Side-chain preferences of a minibinder against a Knr4/Smi1-like protein

A surface that mixes carboxylates, exposed backbone and hydrophobic side chains poses a difficult problem, because a partner must cover the nonpolar groups without stranding the polar ones away from water. The site examined here, on a Knr4/Smi1-like domain-containing protein from Bacillales, was such a surface, and its partner was a helical minibinder of 66 residues. All structures and binding effects were computed, and none was tested experimentally.

Target sequence: MNKIIKQVLNEIIDSEMVVSKKEDAYKSIETIERIYGVDLPLDYKEFLLEYGGCFIKDNRMYQPIEVTPVTPKDGFDSIGGFYGITSDAYEIESIIQTYKDILGSSVMPIADADGGDLICIGLKDKYRGKIYYWYHEGETINEDGKEYYYLIVNSFEEFILKFSIHERKKSVNLDDIELFLDEDLLKD

Starting binder: MRFKERLKEFIKLFQAEKGRPFSKRDIEAIAKAYDAFKNGREVPEETKPNISPSELRRLKKFMKFE

A model of the two together, with the target as the first chain:
């Protein structure tokens, strides 16, 4: 992996994250590549081998190439963290099984976003190697009648380099945010 | 009463952190996850597609200050 990319990763990773470096990372990657029928993009595969899963610091954000329906008004978005070859809820094979039927084989989940939204890497054809945002509540369909993926950046390494320190304004008006809570759900 | 009050507090805080409002579906998923954690149970399987692992981690952090 590029030395500059490693330096950036080590800076943006949340130090409170439990990171599992499994000796069987190659086995897990072979399984993933067999599921999709393609080799993973090399820059992402090297990340999986070296880092496994990790959380990203809350103040590290990126500006996507393509604005999504949920991109904040300041144009900066965040991630939770990258899935990996770990023993916890960030274990990537479990995430793949959860979403494979929805996403098919054109893209693969690589990180979580908010509310069940996903950050994905392209595996095939025009998607290959690029990083996408999948909006799970969206009904936007591409020209071929399939899921629409919003372009974040053109490679995994470019994605890592796009993270910058960004602080949210405290002036967000919370009173304009509606809370709809079911009364039965709240009884306990 | 504290359950509802604490949940509203978390949702307001988390929305401010993210810079965007959450949908009704997202709020319901958070509420079900909070209820499960408070009672020492697993998050229901039907809830998992609407709440991310990082959201669950953030929720657990919030609950440690109860």
């Amino acid at each position: 992996m590029n030395k500059i990319i490693k330096q950036v990763l080590n800076e943006i990773i949340d130090s409170e994250m439990v990171v599992s470096k499994k000796e069987d990372a190659y086995k897990s990657i072979e399984t993933i590549e067999r599921i999709y029928g393609v080799d993973l993009p090399l820059d992402y595969k090297e990340f999986l081998l070296e880092y496994g899963g990790c959380f990203i610091k809350d103040n590290r954000m990126y500006q996507p190439i393509e604005v999504t329906p949920v991109t904040p008004k300041d144009g900066f978005d965040s991630i939770g963290g990258f899935y990996g070859i770990t023993s916890d809820a960030y274990e990537i094979e479990s995430i793949i099984q959860t979403y494979k039927d929805i996403l098919g084989s054109s893209v693969m989940p690589i990180a979580d976003a908010d509310g069940g939204d996903l950050i994905c890497i392209g595996l095939k054809d025009k998607y290959r190697g690029k990083i996408y945002y999948w909006y799970h509540e969206g009904e936007t369909i591409n020209e071929d009648g399939k899921e629409y993926y919003y372009l974040i950046v053109n490679s995994f390494e470019e994605f890592i380099l796009k993270f910058s320190i960004h602080e949210r304004k405290k002036s967000v008006n919370l009173d304009d945010i509606e809370l709809f809570l079911d009364e039965d759900l709240l009884k306990d | 009463m504290r359950f509802k009050e604490r949940l509203k507090e978390f949702i307001k805080l988390f929305q401010a952190e993210k810079g965007r409002p959450f949908s009704k579906r997202d709020i319901e998923a958070i509420a079900k996850a909070y209820d499960a954690f408070k009672n020492g149970r697993e998050v229901p399987e039907e809830t998992k597609p609407n709440i991310s692992p990082s959201e669950l981690r953030r929720l657990k952090k919030f609950m440690k200050f109860e």

Each mutant was made from, and compared with, the best design so far, termed the reference.

The D35N mutant ranked about level with the starting design, which remained the reference. In binder helix 2, Asp35 had lain near the like-charged target Asp188, whereas Asn35 hydrogen-bonded to the backbone of target Lys187. This apparently favorable exchange brought no clear benefit alone.

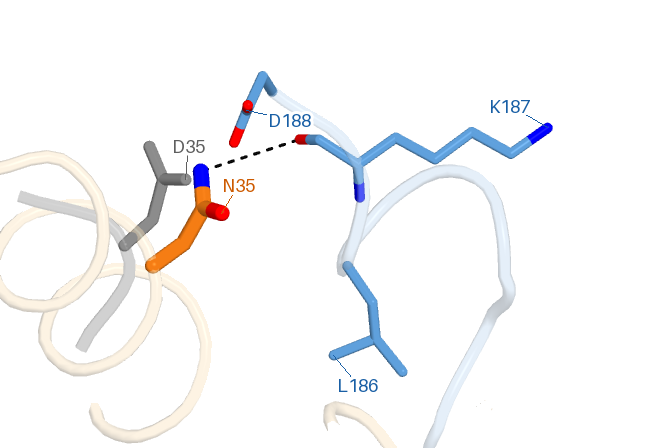
D35N is shown beside target Leu186, Lys187 and Asp188, with the old side chain gray, the new one orange and target residues blue. The close-ups each come from a single predicted structure, whose polar contacts are dashed; the text counts only contacts that most of the models share.

Combining I27W, N50Y and S52H gave a poorer predicted binder, which was discarded. Binder Ile27 had rested against target Leu179 and Leu181, Asn50 had grazed the target's Gly115 loop, and Ser52 had hydrogen-bonded to target Asp112 and the Ala113 backbone. The mutant could not be placed reliably. Its larger rings may have crowded the interface, although no single swap could be blamed.

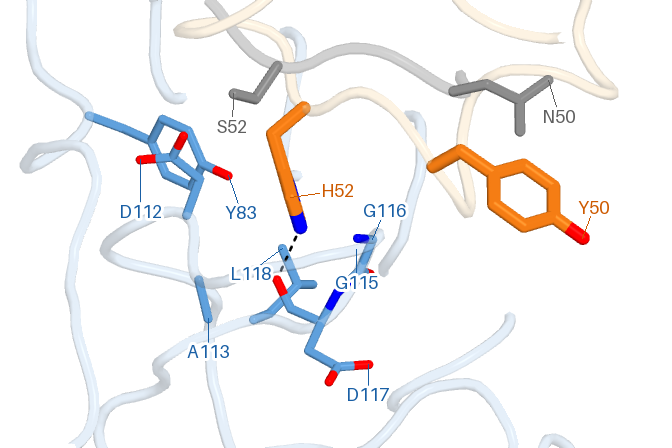
S52H and N50Y are shown with target residues including Asp112, Ala113, Gly115 and Gly116.

With D35N, N50D and E55D together, the mutant ranked higher and became the reference. Binder Asn35 again bonded to target Lys187 and also touched Leu186, while Asp50 in helix 3 formed a main-chain hydrogen bond with target Gly116. In helix 4, the shorter Asp55 withdrew from the like-charged target Asp114 but kept its bond to the Gly115 backbone. Since D35N alone had been neutral, the gain probably required at least one of the other swaps.

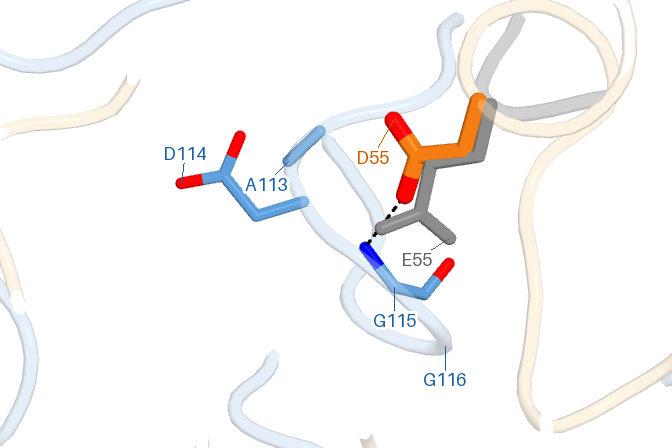
E55D is shown against target residues Ala113 to Gly116.

The pair P49F and S54N produced a better predicted binder, and both were carried forward. In binder helix 3, Phe49 lay against target Thr98 and Tyr99 as proline had, offering a broader nonpolar face but losing a backbone hydrogen bond to Tyr99. Binder Asn54 added contact with target Phe55 and gave up the serine's side-chain bond to target Asp112. This comparison could not separate the two effects.

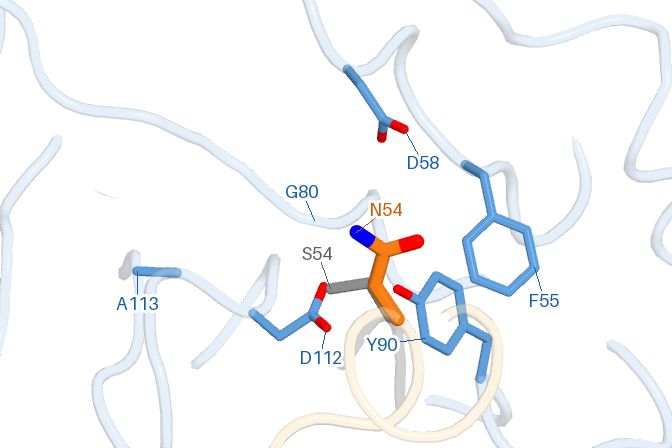
S54N is shown among target residues including Phe55, Gly80 and Asp112.

F3D ranked lower and was not kept. Phe3, in binder helix 1, had leaned on target Leu186, which aspartate scarcely reached. A small charged group was presumably a poor substitute for a ring beside leucine.

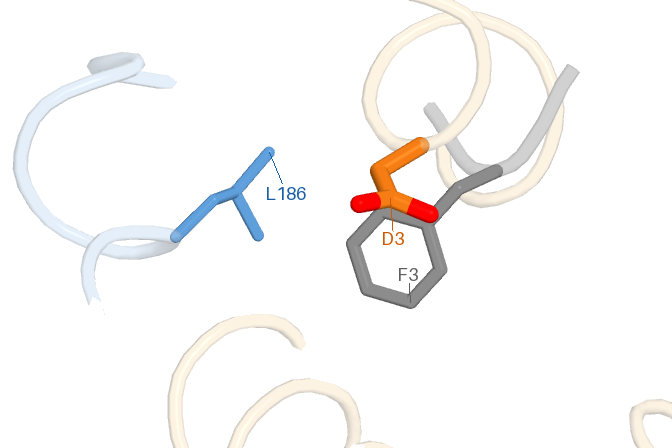
F3D is shown next to target Leu186.

The I11R mutant was a far poorer predicted binder and was set aside. Ile11 of binder helix 1 had contacted target Leu179, and with arginine no dependable binding mode emerged. A long, charged side chain probably could not fit this hydrophobic contact, even with target aspartates nearby.

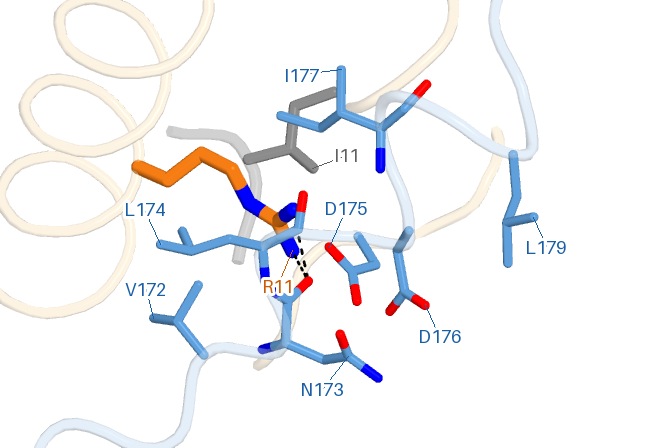
I11R is shown with target residues including Leu174, Ile177 and Leu179.

Introducing F3P with K18E sent the design far lower in rank, so the reference stood. Binder Phe3 had covered target Leu186, and Lys18 had formed a salt bridge with target Asp114 and a backbone hydrogen bond to Arg168. The mutant's placement was uncertain. Proline may have disturbed helix 1, and glutamate may have been repelled by Asp114, but their shares were unresolved.

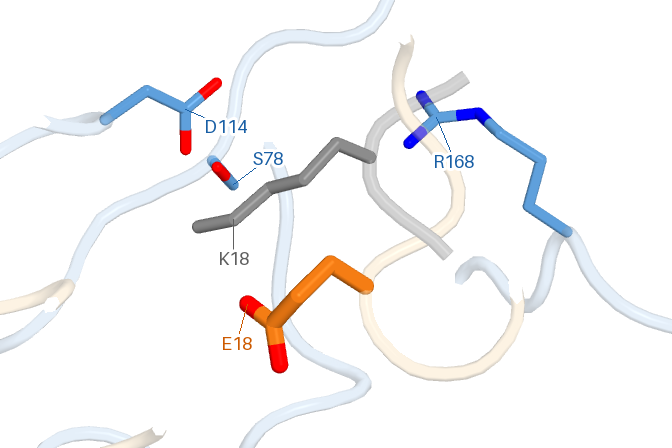
K18E, laid onto the earlier design's pose, is shown with target Ser78, Asp114 and Arg168.

The reversion N54S ranked higher and was adopted. Binder Ser54 recovered its side-chain hydrogen bond to target Asp112 while staying against Phe55 and Gly80, suggesting that a compact hydroxyl suited this spot better than an amide. The new reference differed from the D35N, N50D, E55D design only by P49F, so phenylalanine could now be credited with the earlier gain.

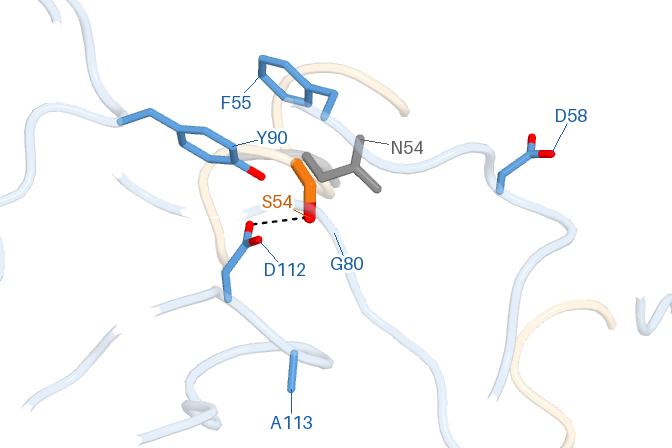
N54S is shown among target residues including Phe55, Gly80 and Asp112.

E28Q yielded a far poorer predicted binder and was dropped. Glutamate and glutamine at this position in binder helix 2 both touched target Leu185, so the local contacts did not explain the result. Elsewhere, binder Leu13, Ala16 and Asn35 lost their packing against target Leu174, Val172 and Leu186, respectively, which may have reflected a wider shift.

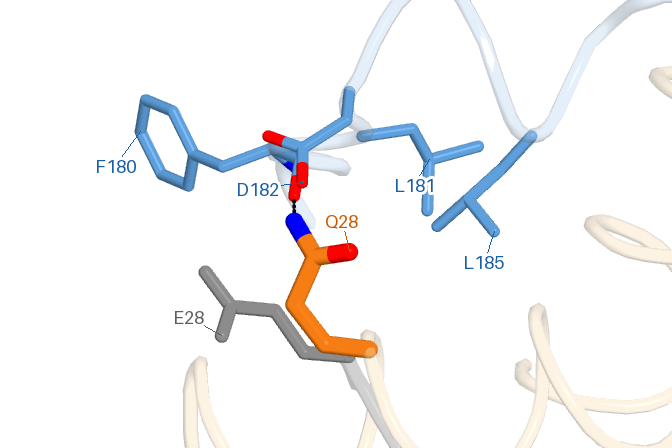
E28Q is shown with target Phe180, Leu181, Asp182 and Leu185.

The mutant bearing R25H, N35D and I51Y ranked far lower and was rejected. Binder Arg25 had lain against target Glu137, Asn35 had engaged target Leu186 and Lys187, and loop residue Ile51 had only brushed target Gly115 and Gly116. No trustworthy complex was obtained. Loss of positive charge, a restored acid near target Asp188 and crowding by tyrosine were all possible causes.

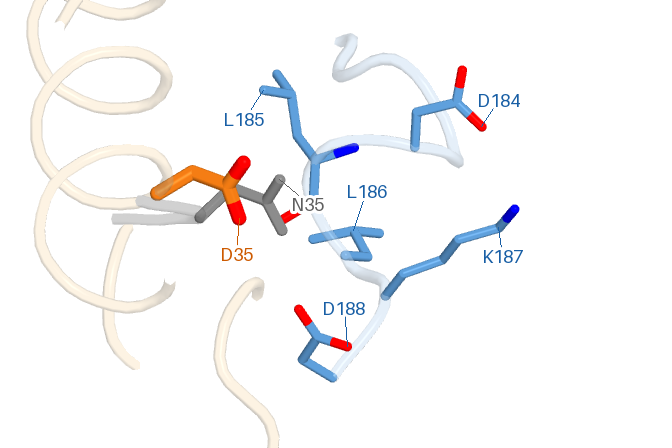
N35D is shown alongside target residues Asp184 to Asp188.

A16V together with D55E gave a better predicted binder, which became the reference. In binder helix 1, Val16 kept alanine's contact with target Val172 and supplied more nonpolar surface. The restored binder Glu55 still bonded to the target Gly115 backbone and again lay against Asp114, despite their like charges. Fuller packing at either position could have contributed, and the result cast doubt on E55D as the source of the earlier gain.

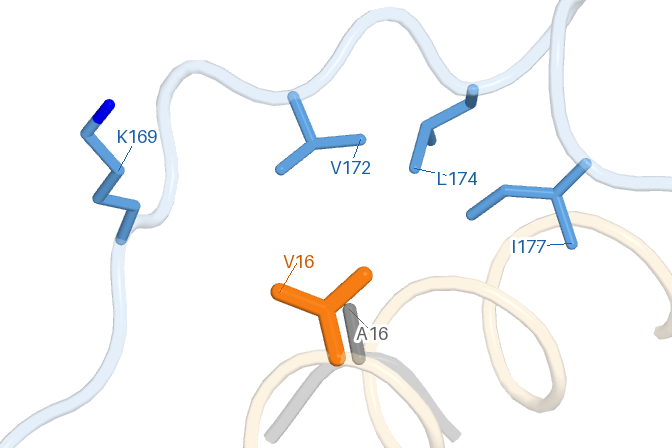
A16V is shown with target Lys169, Val172, Leu174 and Ile177.

When E28Q, A31G and K32R were combined, the mutant ranked far lower and was discarded. In binder helix 2, Gln28 moved from target Leu185 to Leu181 and the Phe180 backbone, Gly31 lost alanine's contact with Leu185, and Arg32 gained a salt bridge to target Asp182. E28Q had already been costly alone and may have sufficed here, although glycine could also have weakened the helix.

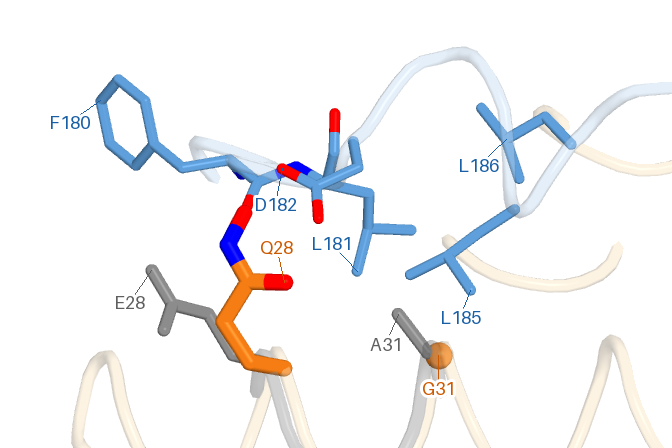
E28Q and A31G are shown with target residues including Phe180, Leu181 and Leu185.

P53L made a poorer predicted binder, and proline was retained. At the start of binder helix 4, Pro53 had sat against target Tyr90 and Asp112. Leucine touched target Ala89 and Tyr90 and bonded to Asp112 through its backbone, but neighboring binder Ser52 lost its own bond to Asp112. The rigid proline may have helped to position that serine.

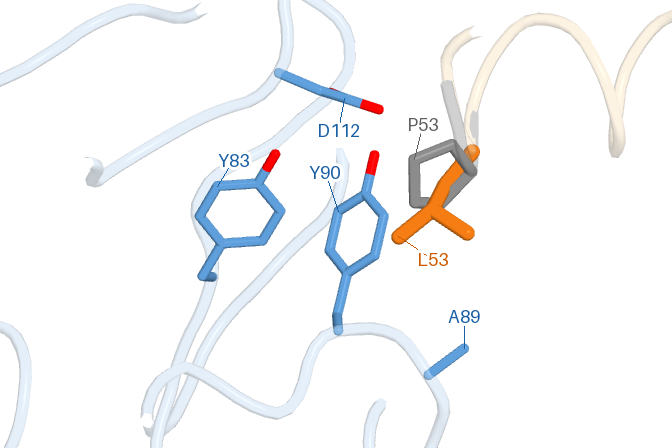
P53L is shown with target Tyr83, Ala89, Tyr90 and Asp112.

The K8E swap left the ranking essentially unchanged and was not adopted. Lys8 in binder helix 1 had touched target Leu179 and Leu181, and glutamate kept only the former contact. The sign of the charge seemed to matter little here.

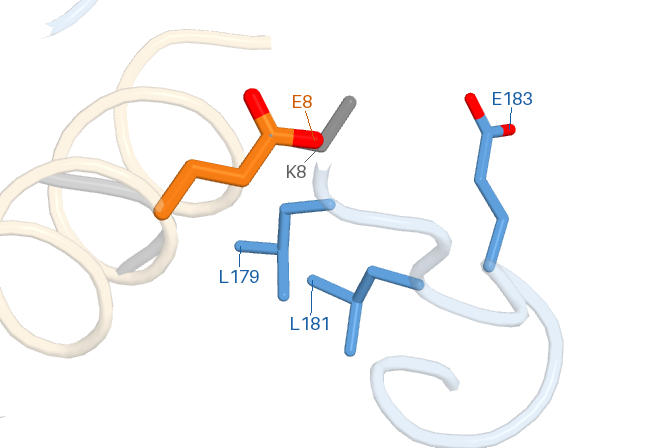
K8E is shown with target Leu179, Leu181 and Glu183.

The D26F mutant ranked higher and was kept. In binder helix 2, Asp26 had been close to the like-charged target Glu137. Phenylalanine instead lay on target Gly115, and binder Phe22 gained contact with target Asp114 and Gly115. Relieving repulsion and covering exposed backbone plausibly outweighed the losses, which included the salt bridge from binder Arg20 to target Asp114.

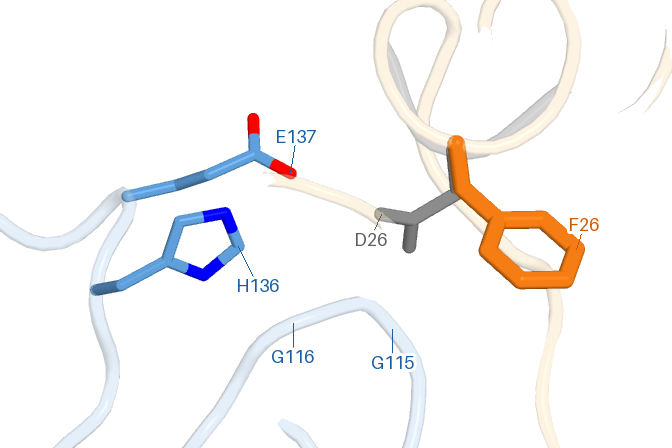
D26F is shown with target Gly115, Gly116, His136 and Glu137.

This mutant was the best design overall and a far better predicted binder than the start, from which it differed by A16V, D26F, D35N, P49F and N50D. Its interface was modeled with confidence.

Final binder: MRFKERLKEFIKLFQVEKGRPFSKRFIEAIAKAYNAFKNGREVPEETKFDISPSELRRLKKFMKFE

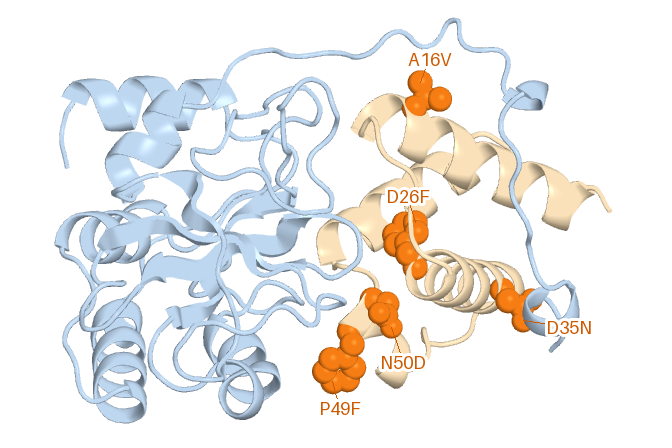
The final complex is shown with the target pale blue, the binder pale orange and the side chains that differ from the start as orange spheres.

Taken together, the predictions favored a binder that met the target's hydrophobic stretch from Val172 to Leu186 with nonpolar side chains, most clearly Phe3 and Ile11. They also favored phenylalanine at binder position 26, over target Gly115, and at 49, against target Thr98 and Tyr99. Around target Asp112, the preferred arrangement was binder Pro53 flanked by small hydrogen-bonding serines, with direct evidence for Ser54. Binder Glu28 was strongly preferred to glutamine for reasons that remained unclear, whereas support for Val16, Asn35, Asp50 and the Lys18 salt bridge came only from combined swaps. The models argued against placing charge at binder positions 3 and 11 and against enlarging residues 52 to 54.